Client: The target is a DUF86 domain-containing protein from a Thermoprotei archaeon: MKLNWKEIKKLCIIRLKHLLNLLEKYGYSCKLTINDIEIWFSAPTFYPNIIPDVELDALLLHEIIELCEIKKMKIPLTHDIFIKYSNEVELAHAISLRIQLPIAMDFKWKKFIRTYAKLIREYLNEDLPEHIRNTYRKILNEYQEALKLIS

The starting minibinder is: MFRKFFLRMLKRGGREEAFEKLLDGVRSLDPDEADYAAEQLSNMLGIVKIVPDEEDKEIFKRYARRLYEVIKEYFPDFKDPEIERQVASL

Here is the predicted structure of the unmutated complex.
Amino acid sequence: MKLNWKEIKKLCIIRLKHLLNLLEKYGYSCKLTINDIEIWFSAPTFYPNIIPDVELDALLLHEIIELCEIKKMKIPLTHDIFIKYSNEVELAHAISLRIQLPIAMDFKWKKFIRTYAKLIREYLNEDLPEHIRNTYRKILNEYQEALKLIS
Amino acid sequence: MFRKFFLRMLKRGGREEAFEKLLDGVRSLDPDEADYAAEQLSNMLGIVKIVPDEEDKEIFKRYARRLYEVIKEYFPDFKDPEIERQVASL
């Protein structure tokens, strides 16, 4: 089944309470409103036609944690957030990958872990600031080790 | 990481290649997938409105026009009055 980002937004709203409860079980507290999700998915950012073919809740949880981190940084949720705060969004993305990994391991979300390891490897081919490169090298190692442990 | 493509579009080096890949993606859609193409054009139109640099704004306007032309070619029955209005006002 092929999903678009409009459908992913709807699914995040429908499953918000379940995903936040799941995060609480792992010691991660976050407060989000439906309006927060509406803004997050309406801000212009998405140019790939392809949503990763991974476990659905893994994809939704990734976006929820990323948004939670943005709110914890006190970054305003504005329509131009991905242009104006691209560095902070990059950091939130990296933190989300690290927070999510233990959950993904417990749920055996192999597609998610394999796919995002591949995406991280591809991202490391870009011209990145050294501290960003070092962060993603560490995350890649964590994801590769996770795949070994759950295989 | 879904923002890798977006970040390449914001960087002045390599954005034309990234945009051509976006166009190739639209050309590869099935005939019943016009909504995916419309989503990409809507995002591009949104970027035109919010980029602060006037040179970048003009470049993204040209990209939006090119994307619209590809959509009309590959989805000739495509109708979205709001998108049509926005493209006409570029």
């Amino acid at each position: 089944m092929k999903l678009n980002w409009k459908e992913i937004k709807k699914l995040c709203i429908i499953r918000l309470k379940h995903l936040l409860n799941l995060l609480e079980k792992y010691g991660y507290s976050c407060k989000l409103t439906i309006n927060d999700i509406e803004i997050w998915f309406s801000a212009p950012t998405f140019y790939p036609n392809i949503i990763p073919d991974v476990e659905l809740d893994a994809l939704l949880l990734h976006e929820i944690i990323e948004l939670c981190e943005i709110k914890k940084m006190k970054i305003p949720l504005t329509h131009d957030i991905f242009i104006k705060y691209s560095n902070e969004v990059e950091l939130a993305h990296a933190i989300s990958l690290r927070i999510q990994l233990p959950i993904a391991m417990d749920f055996k979300w192999k597609k998610f872990i394999r796919t995002y390891a591949k995406l991280i490897r591809e991202y490391l081919n870009e011209d990145l600031p050294e501290h960003i490169r070092n962060t993603y090298r560490k995350i890649l190692n964590e994801y590769q080790e996770a795949l070994k442990l759950i295989s | 990481m879904f923002r890798k493509f977006f970040l390449r579009m914001l960087k002045r080096g390599g954005r034309e290649e990234a945009f051509e890949k976006l166009l190739d993606g639209v050309r590869s859609l099935d005939p019943d997938e016009a909504d995916y193409a419309a989503e990409q054009l809507s995002n591009m139109l949104g970027i035109v409105k919010i980029v602060p640099d006037e040179e970048d704004k003009e470049i993204f306007k040209r990209y939006a026009r090119r994307l619209y032309e590809v959509i009309k070619e590959y989805f000739p029955d495509f109708k979205d009055p709001e998108i049509e209005r926005q493209v006409a006002s570029l």

Consultant: Every structure and outcome here is computed, with each effect judged at a predicted interface rather than measured.

Client: Briefly, how does F5→Q + I50→Y change binding to the target?

Consultant: It is predicted to erode binding severely. In the parent sequence, F5 on helix 1 rests against the target's P48, and I50 on helix 3 against its P44, D80 and I83. The mutant has no reliable placement. A polar glutamine and a bulky tyrosine could each disturb these largely nonpolar contacts.

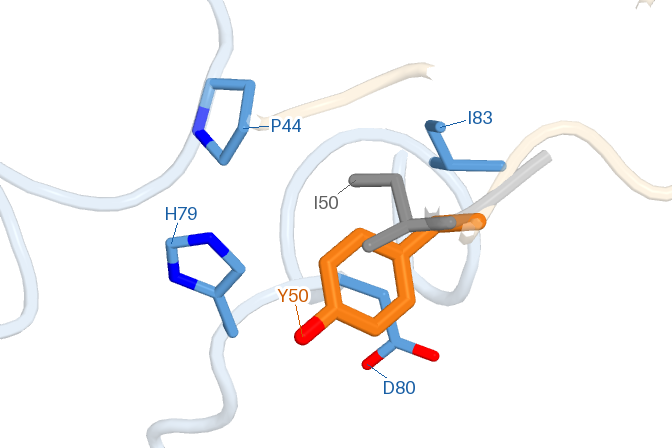
I50→Y laid onto the parent's pose near target P44, H79, D80 and I83, with the old side chain gray, the new one orange and target residues blue. Throughout, dashed lines are the polar contacts of just the one model drawn; some don't hold up in repeat predictions, and the text doesn't count them.

Client: How does L22→S + I47→R alter recognition?

Consultant: Predicted recognition worsens sharply. L22 on helix 2 only grazes the target's N49, and I47 on helix 3 its P44, yet the mutant finds no convincing pose. Losing two hydrophobic side chains might unsettle the binder's own fold, but such light contacts explain little.

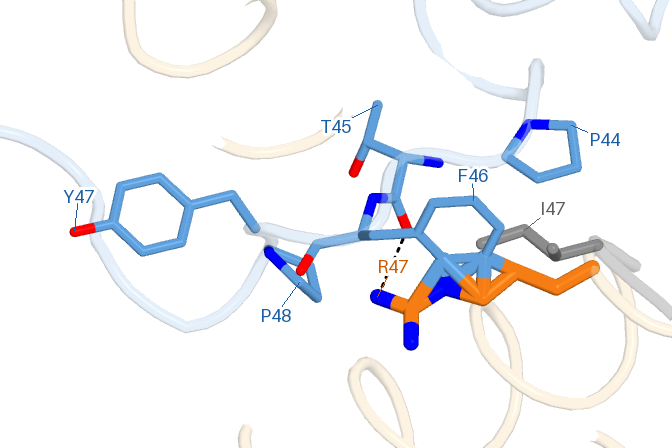
I47→R beside target P44, T45, F46, Y47 and P48.

Client: If the parent sequence acquires F5→L, which way does binding move?

Consultant: Downward, the prediction says. Leucine gives up phenylalanine's contact with the target's P48 and merely brushes its F46. The binder's R8 gains target E126, while its R3 loses target V89. Aromatic rings stack well on proline, so being hydrophobic may not be enough here.

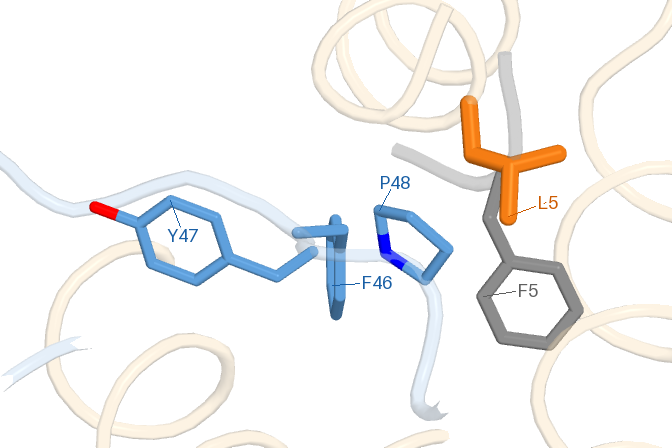
F5→L near target F46, Y47 and P48.

Client: Is the K4→R mutant predicted to be the better binder?

Consultant: No, it is predicted to be comparable. Either long, positive side chain on helix 1 lies against the target's Y123 and E126. The binder's F2 picks up target Y116 without evident benefit, and the parent sequence stays.

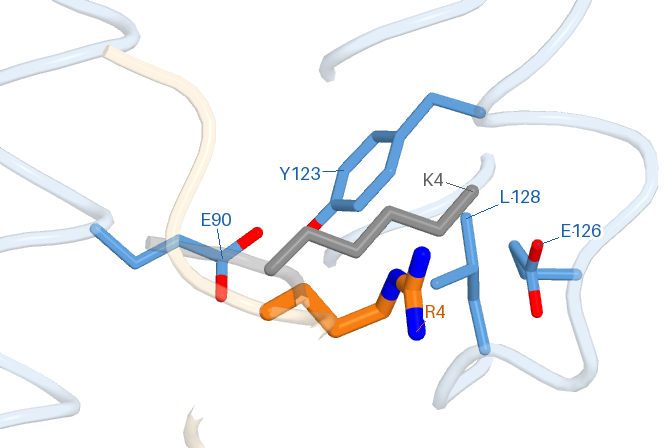
K4→R near target E90, Y123, E126 and L128, with the old binder laid onto the new pose.

Client: Claim: the I50→K mutant binds better than the parent sequence. Agree or disagree?

Consultant: Disagree; it is predicted to bind far worse, with no dependable pose. Lysine might seem to suit the target's acidic D80, but isoleucine also touches its nonpolar P44 and I83. Together with the tyrosine mutant, this suggests the spot prefers a compact hydrophobic side chain.

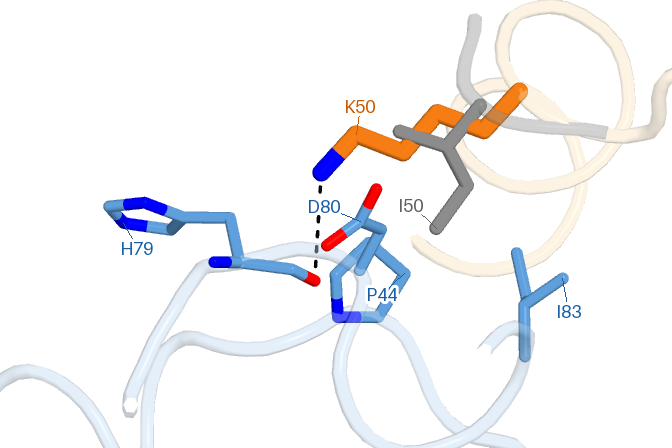
I50→K among target P44, H79, D80 and I83.

Client: What does R3→I + E33→L do to binding?

Consultant: It greatly weakens predicted binding, leaving the placement uncertain. R3 on helix 1 forms a salt bridge with the target's E66 and lies against its F82 and V89. E33, in a binder loop, pairs with target K2. Neither replacement can make a salt bridge, though I cannot say which loss matters more.

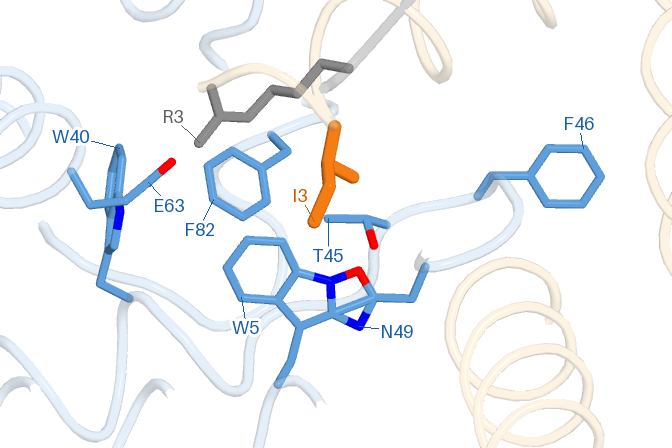
R3→I with target W5, W40, T45, F46, N49, E63 and F82.

Client: How is recognition affected by L7→G + N43→A?

Consultant: It becomes much poorer in the prediction, and no clear pose emerges. L7 on helix 1 lightly touches the target's E90 and Y123, while N43 on helix 3 sits against its Y47. Glycine may loosen the helix, and alanine may be too short to keep the tyrosine contact.

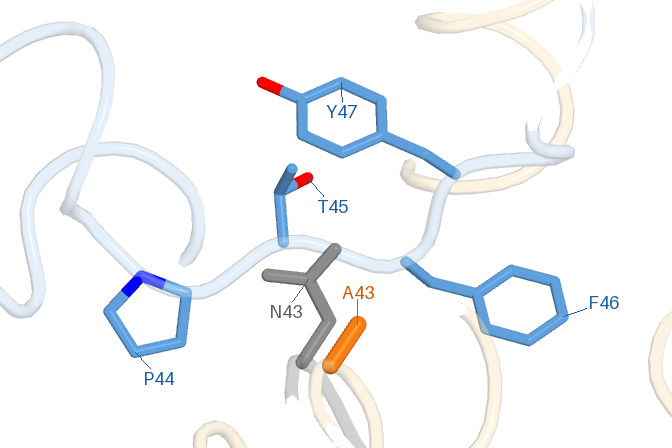
N43→A beside target P44, T45, F46 and Y47.

Client: Suppose the parent sequence takes on E33→K. Where does binding go?

Consultant: Most likely down, and the predicted pose is unreliable. The loop glutamate pairs with the target's K2, whereas lysine would put like charges together. Both this mutant and the earlier one with leucine here are consistent with a need for negative charge.

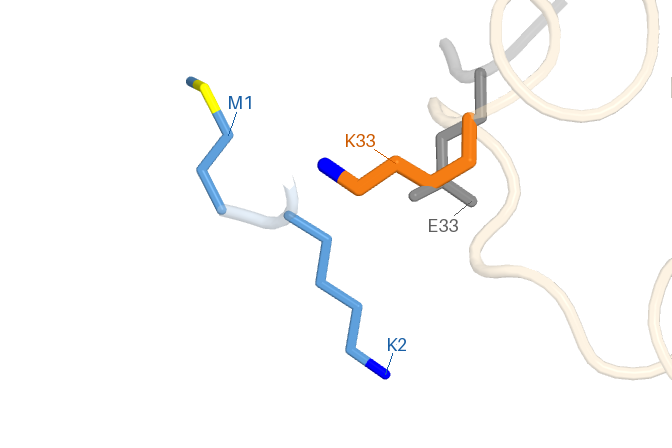
E33→K near target M1 and K2.

Client: Would L22→F + Y36→Q make a better binder?

Consultant: No, the prediction is about level. On helix 2, phenylalanine turns a faint contact with the target's N49 into packing and a backbone hydrogen bond. On helix 3, tyrosine covers the target's K2, L3 and N4, while glutamine only skims its K2, L3 and N49. Binder F2 also gains target Y116. Gains and losses may cancel, and neither mutation is kept.

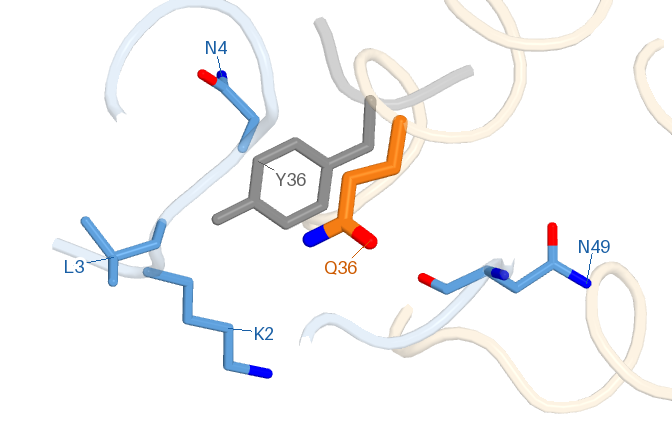
Y36→Q near target K2, L3, N4 and N49.

Client: Claim: R3→K + M44→E improves on the parent sequence. Do you agree?

Consultant: I disagree; predicted binding is much worse, with no trustworthy pose. Lysine keeps the charge but lacks the broad, flat tip of arginine, which pairs with target E66 in the parent. M44 on helix 3 has no steady target contact, though a charge there might disturb the fold. Either could be responsible.

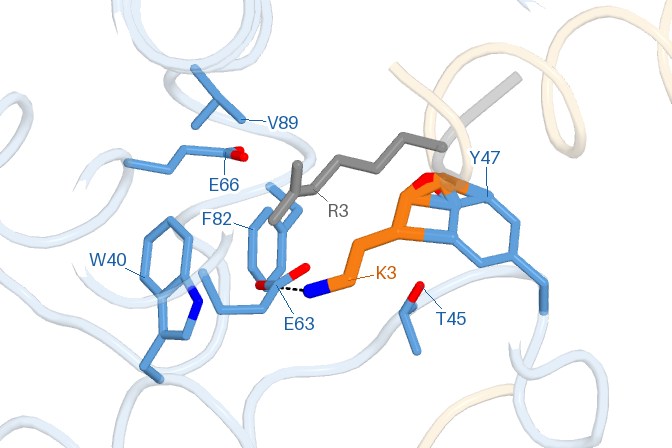
R3→K with target W40, T45, Y47, E63, E66, F82 and V89.

Client: How does N43→R change binding?

Consultant: It is expected to damage binding badly. Asparagine nestles against the target's Y47, and with arginine the binder has no well-defined position. A long, charged side chain may not fit so close to this target loop. Alanine also appears in a poor mutant, so the site may be particular about size and polarity.

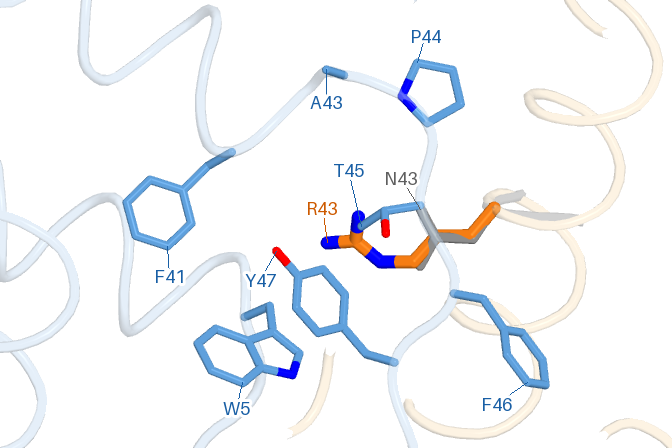
N43→R near target W5, F41, A43, P44, T45, F46 and Y47.

Client: How does M44→V alter the way the binder recognises the target?

Consultant: Modelled recognition worsens. Valine reaches the target's F46, where methionine has no steady contact, but the pose shifts. Binder K4, F6 and R8 gain target V89, P48 and E90 respectively. Meanwhile, binder R3 loses target E66 and V89, and binder K4 loses target Y123. The new contacts apparently fail to repay those losses.

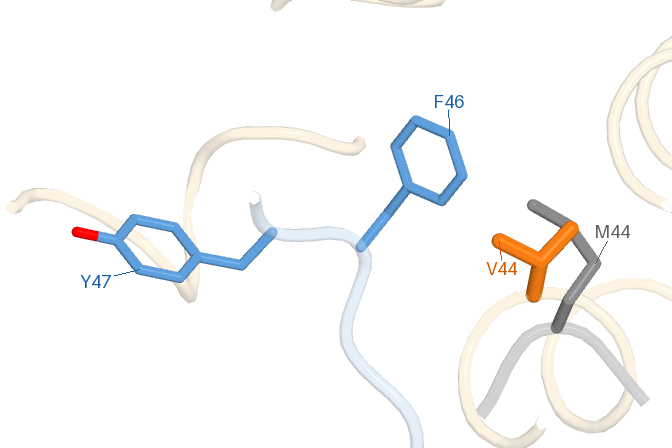
M44→V beside target F46 and Y47.

Client: With M1→L + R8→H, which direction would binding move?

Consultant: Steeply downward, in the prediction, with no settled pose. The binder's terminal M1 lies against the target's L119, I120, Y123 and Y136, and makes a backbone hydrogen bond to its H93. R8 on helix 1 just reaches target E126. Branched leucine may fit less well than flexible methionine, and histidine is shorter than arginine and mostly uncharged, but the effects cannot be separated.

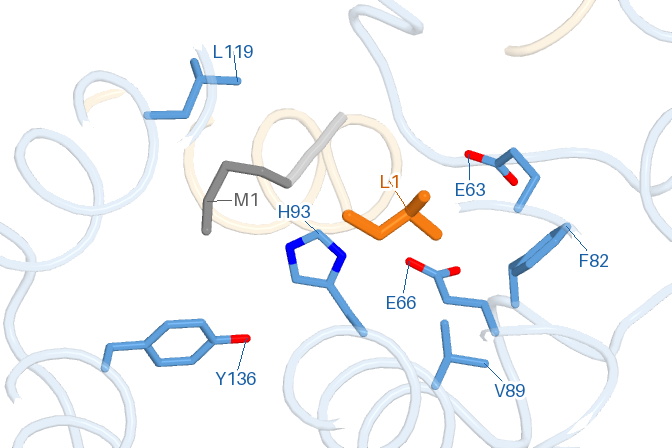
M1→L with target E63, E66, F82, V89, H93, L119 and Y136.

Client: Is the Y36→I mutant predicted to bind better?

Consultant: Yes, it is predicted to be far better, and it becomes the parent sequence. Tyrosine spans the target's K2, L3 and N4, while isoleucine keeps only N4. Elsewhere, binder K11 gains hydrogen bonds to target S86 and N87, binder F2 gains target Y116, and binder R3 loses target V89. A compact hydrophobic residue may let the binder seat more comfortably. Smaller size alone may not suffice, since glutamine, alongside L22→F, brings no gain.

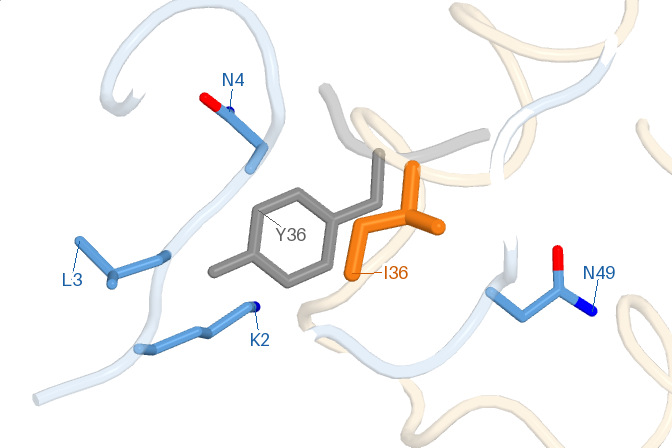
Y36→I near target K2, L3, N4 and N49.

Client: Claim: K4→R + G14→Y beats this parent sequence. Agree or disagree?

Consultant: Disagree; it is computed to bind far worse. Arginine stays against the target's Y123 and forms a salt bridge with its E126, while loop position 14 has no steady target contact before or after. Binder F2 gains target Y47 and P48, and binder R3 regains target V89, but binder M1 loses target W5, Y47 and E63. The loop may need glycine's flexibility, given that K4→R alone is neutral on the earlier parent, but G14→Y is never tried alone.

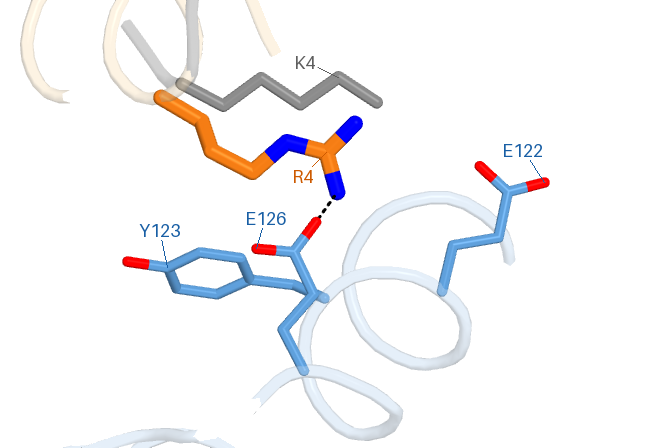
K4→R beside target E122, Y123 and E126.

Client: How does L7→R + S42→E change binding?

Consultant: It boosts predicted binding, and both mutations are kept. Leucine on helix 1 only grazes the target's S86, E90 and Y123. Arginine forms a salt bridge with target E90, hydrogen-bonds to its Y123, and lies against that ring and L128. On helix 3, serine has no steady partner, whereas glutamate pairs with target K6. The pose shifts: binder F2 gains target W5, Y47 and P48, and binder M1 loses target Y47, H62 and E63. Matching charges plausibly helps, though neither mutation can take sole credit.

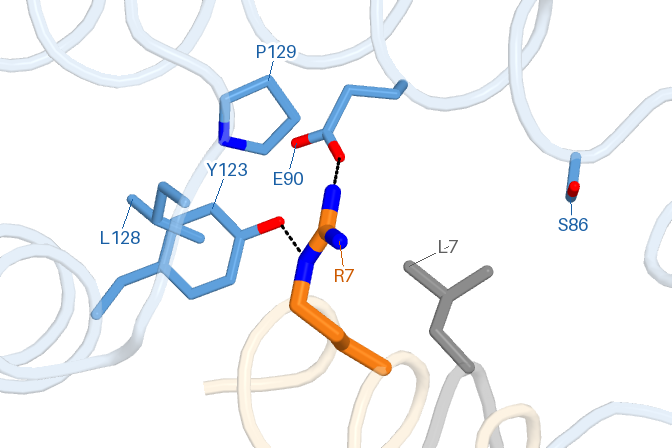
L7→R among target S86, E90, Y123, L128 and P129.

Client: Which design comes out best overall?

Consultant: The one carrying Y36→I + L7→R + S42→E, which has a confidently modelled interface and is predicted to bind far better than the start: MFRKFFRRMLKRGGREEAFEKLLDGVRSLDPDEADIAAEQLENMLGIVKIVPDEEDKEIFKRYARRLYEVIKEYFPDFKDPEIERQVASL

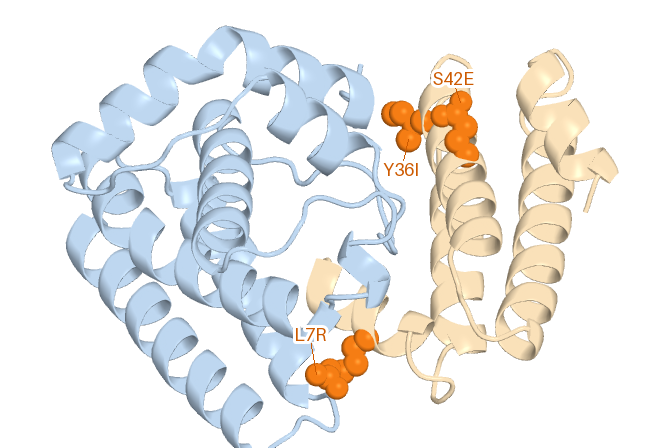
The final complex, with the target pale blue, the binder pale orange and side chains that differ from the start as orange spheres.

Client: So what does this target want from a binder?

Consultant: The predictions favor hydrophobic cover for the target's loop from P44 to P48 and its neighbouring F82 and I83. Binder F2, F5, F6, M9, L10, I47, I50 and F60 supply it, although several are never varied. Position 5 appears to prefer an aromatic ring, and position 50 a compact hydrophobic side chain. Binder N43 adds a small polar group that hydrogen-bonds to the backbone of target T45.

On either side, they favor complementary charges. Positive R3, K4, R7 and R8 on the binder's helix 1 meet the target's E90 and E126 around its Y123. Negative binder E33, E39 and E42 meet the target's K2 and K6, with isoleucine preferred to tyrosine at binder position 36.

They argue against positive residues at binder positions 33, 43 and 50, leucine at 5 and valine at 44. More tentatively, since the evidence comes from paired mutations, they favor leaving the binder's M1, R3, G14 and I47 alone.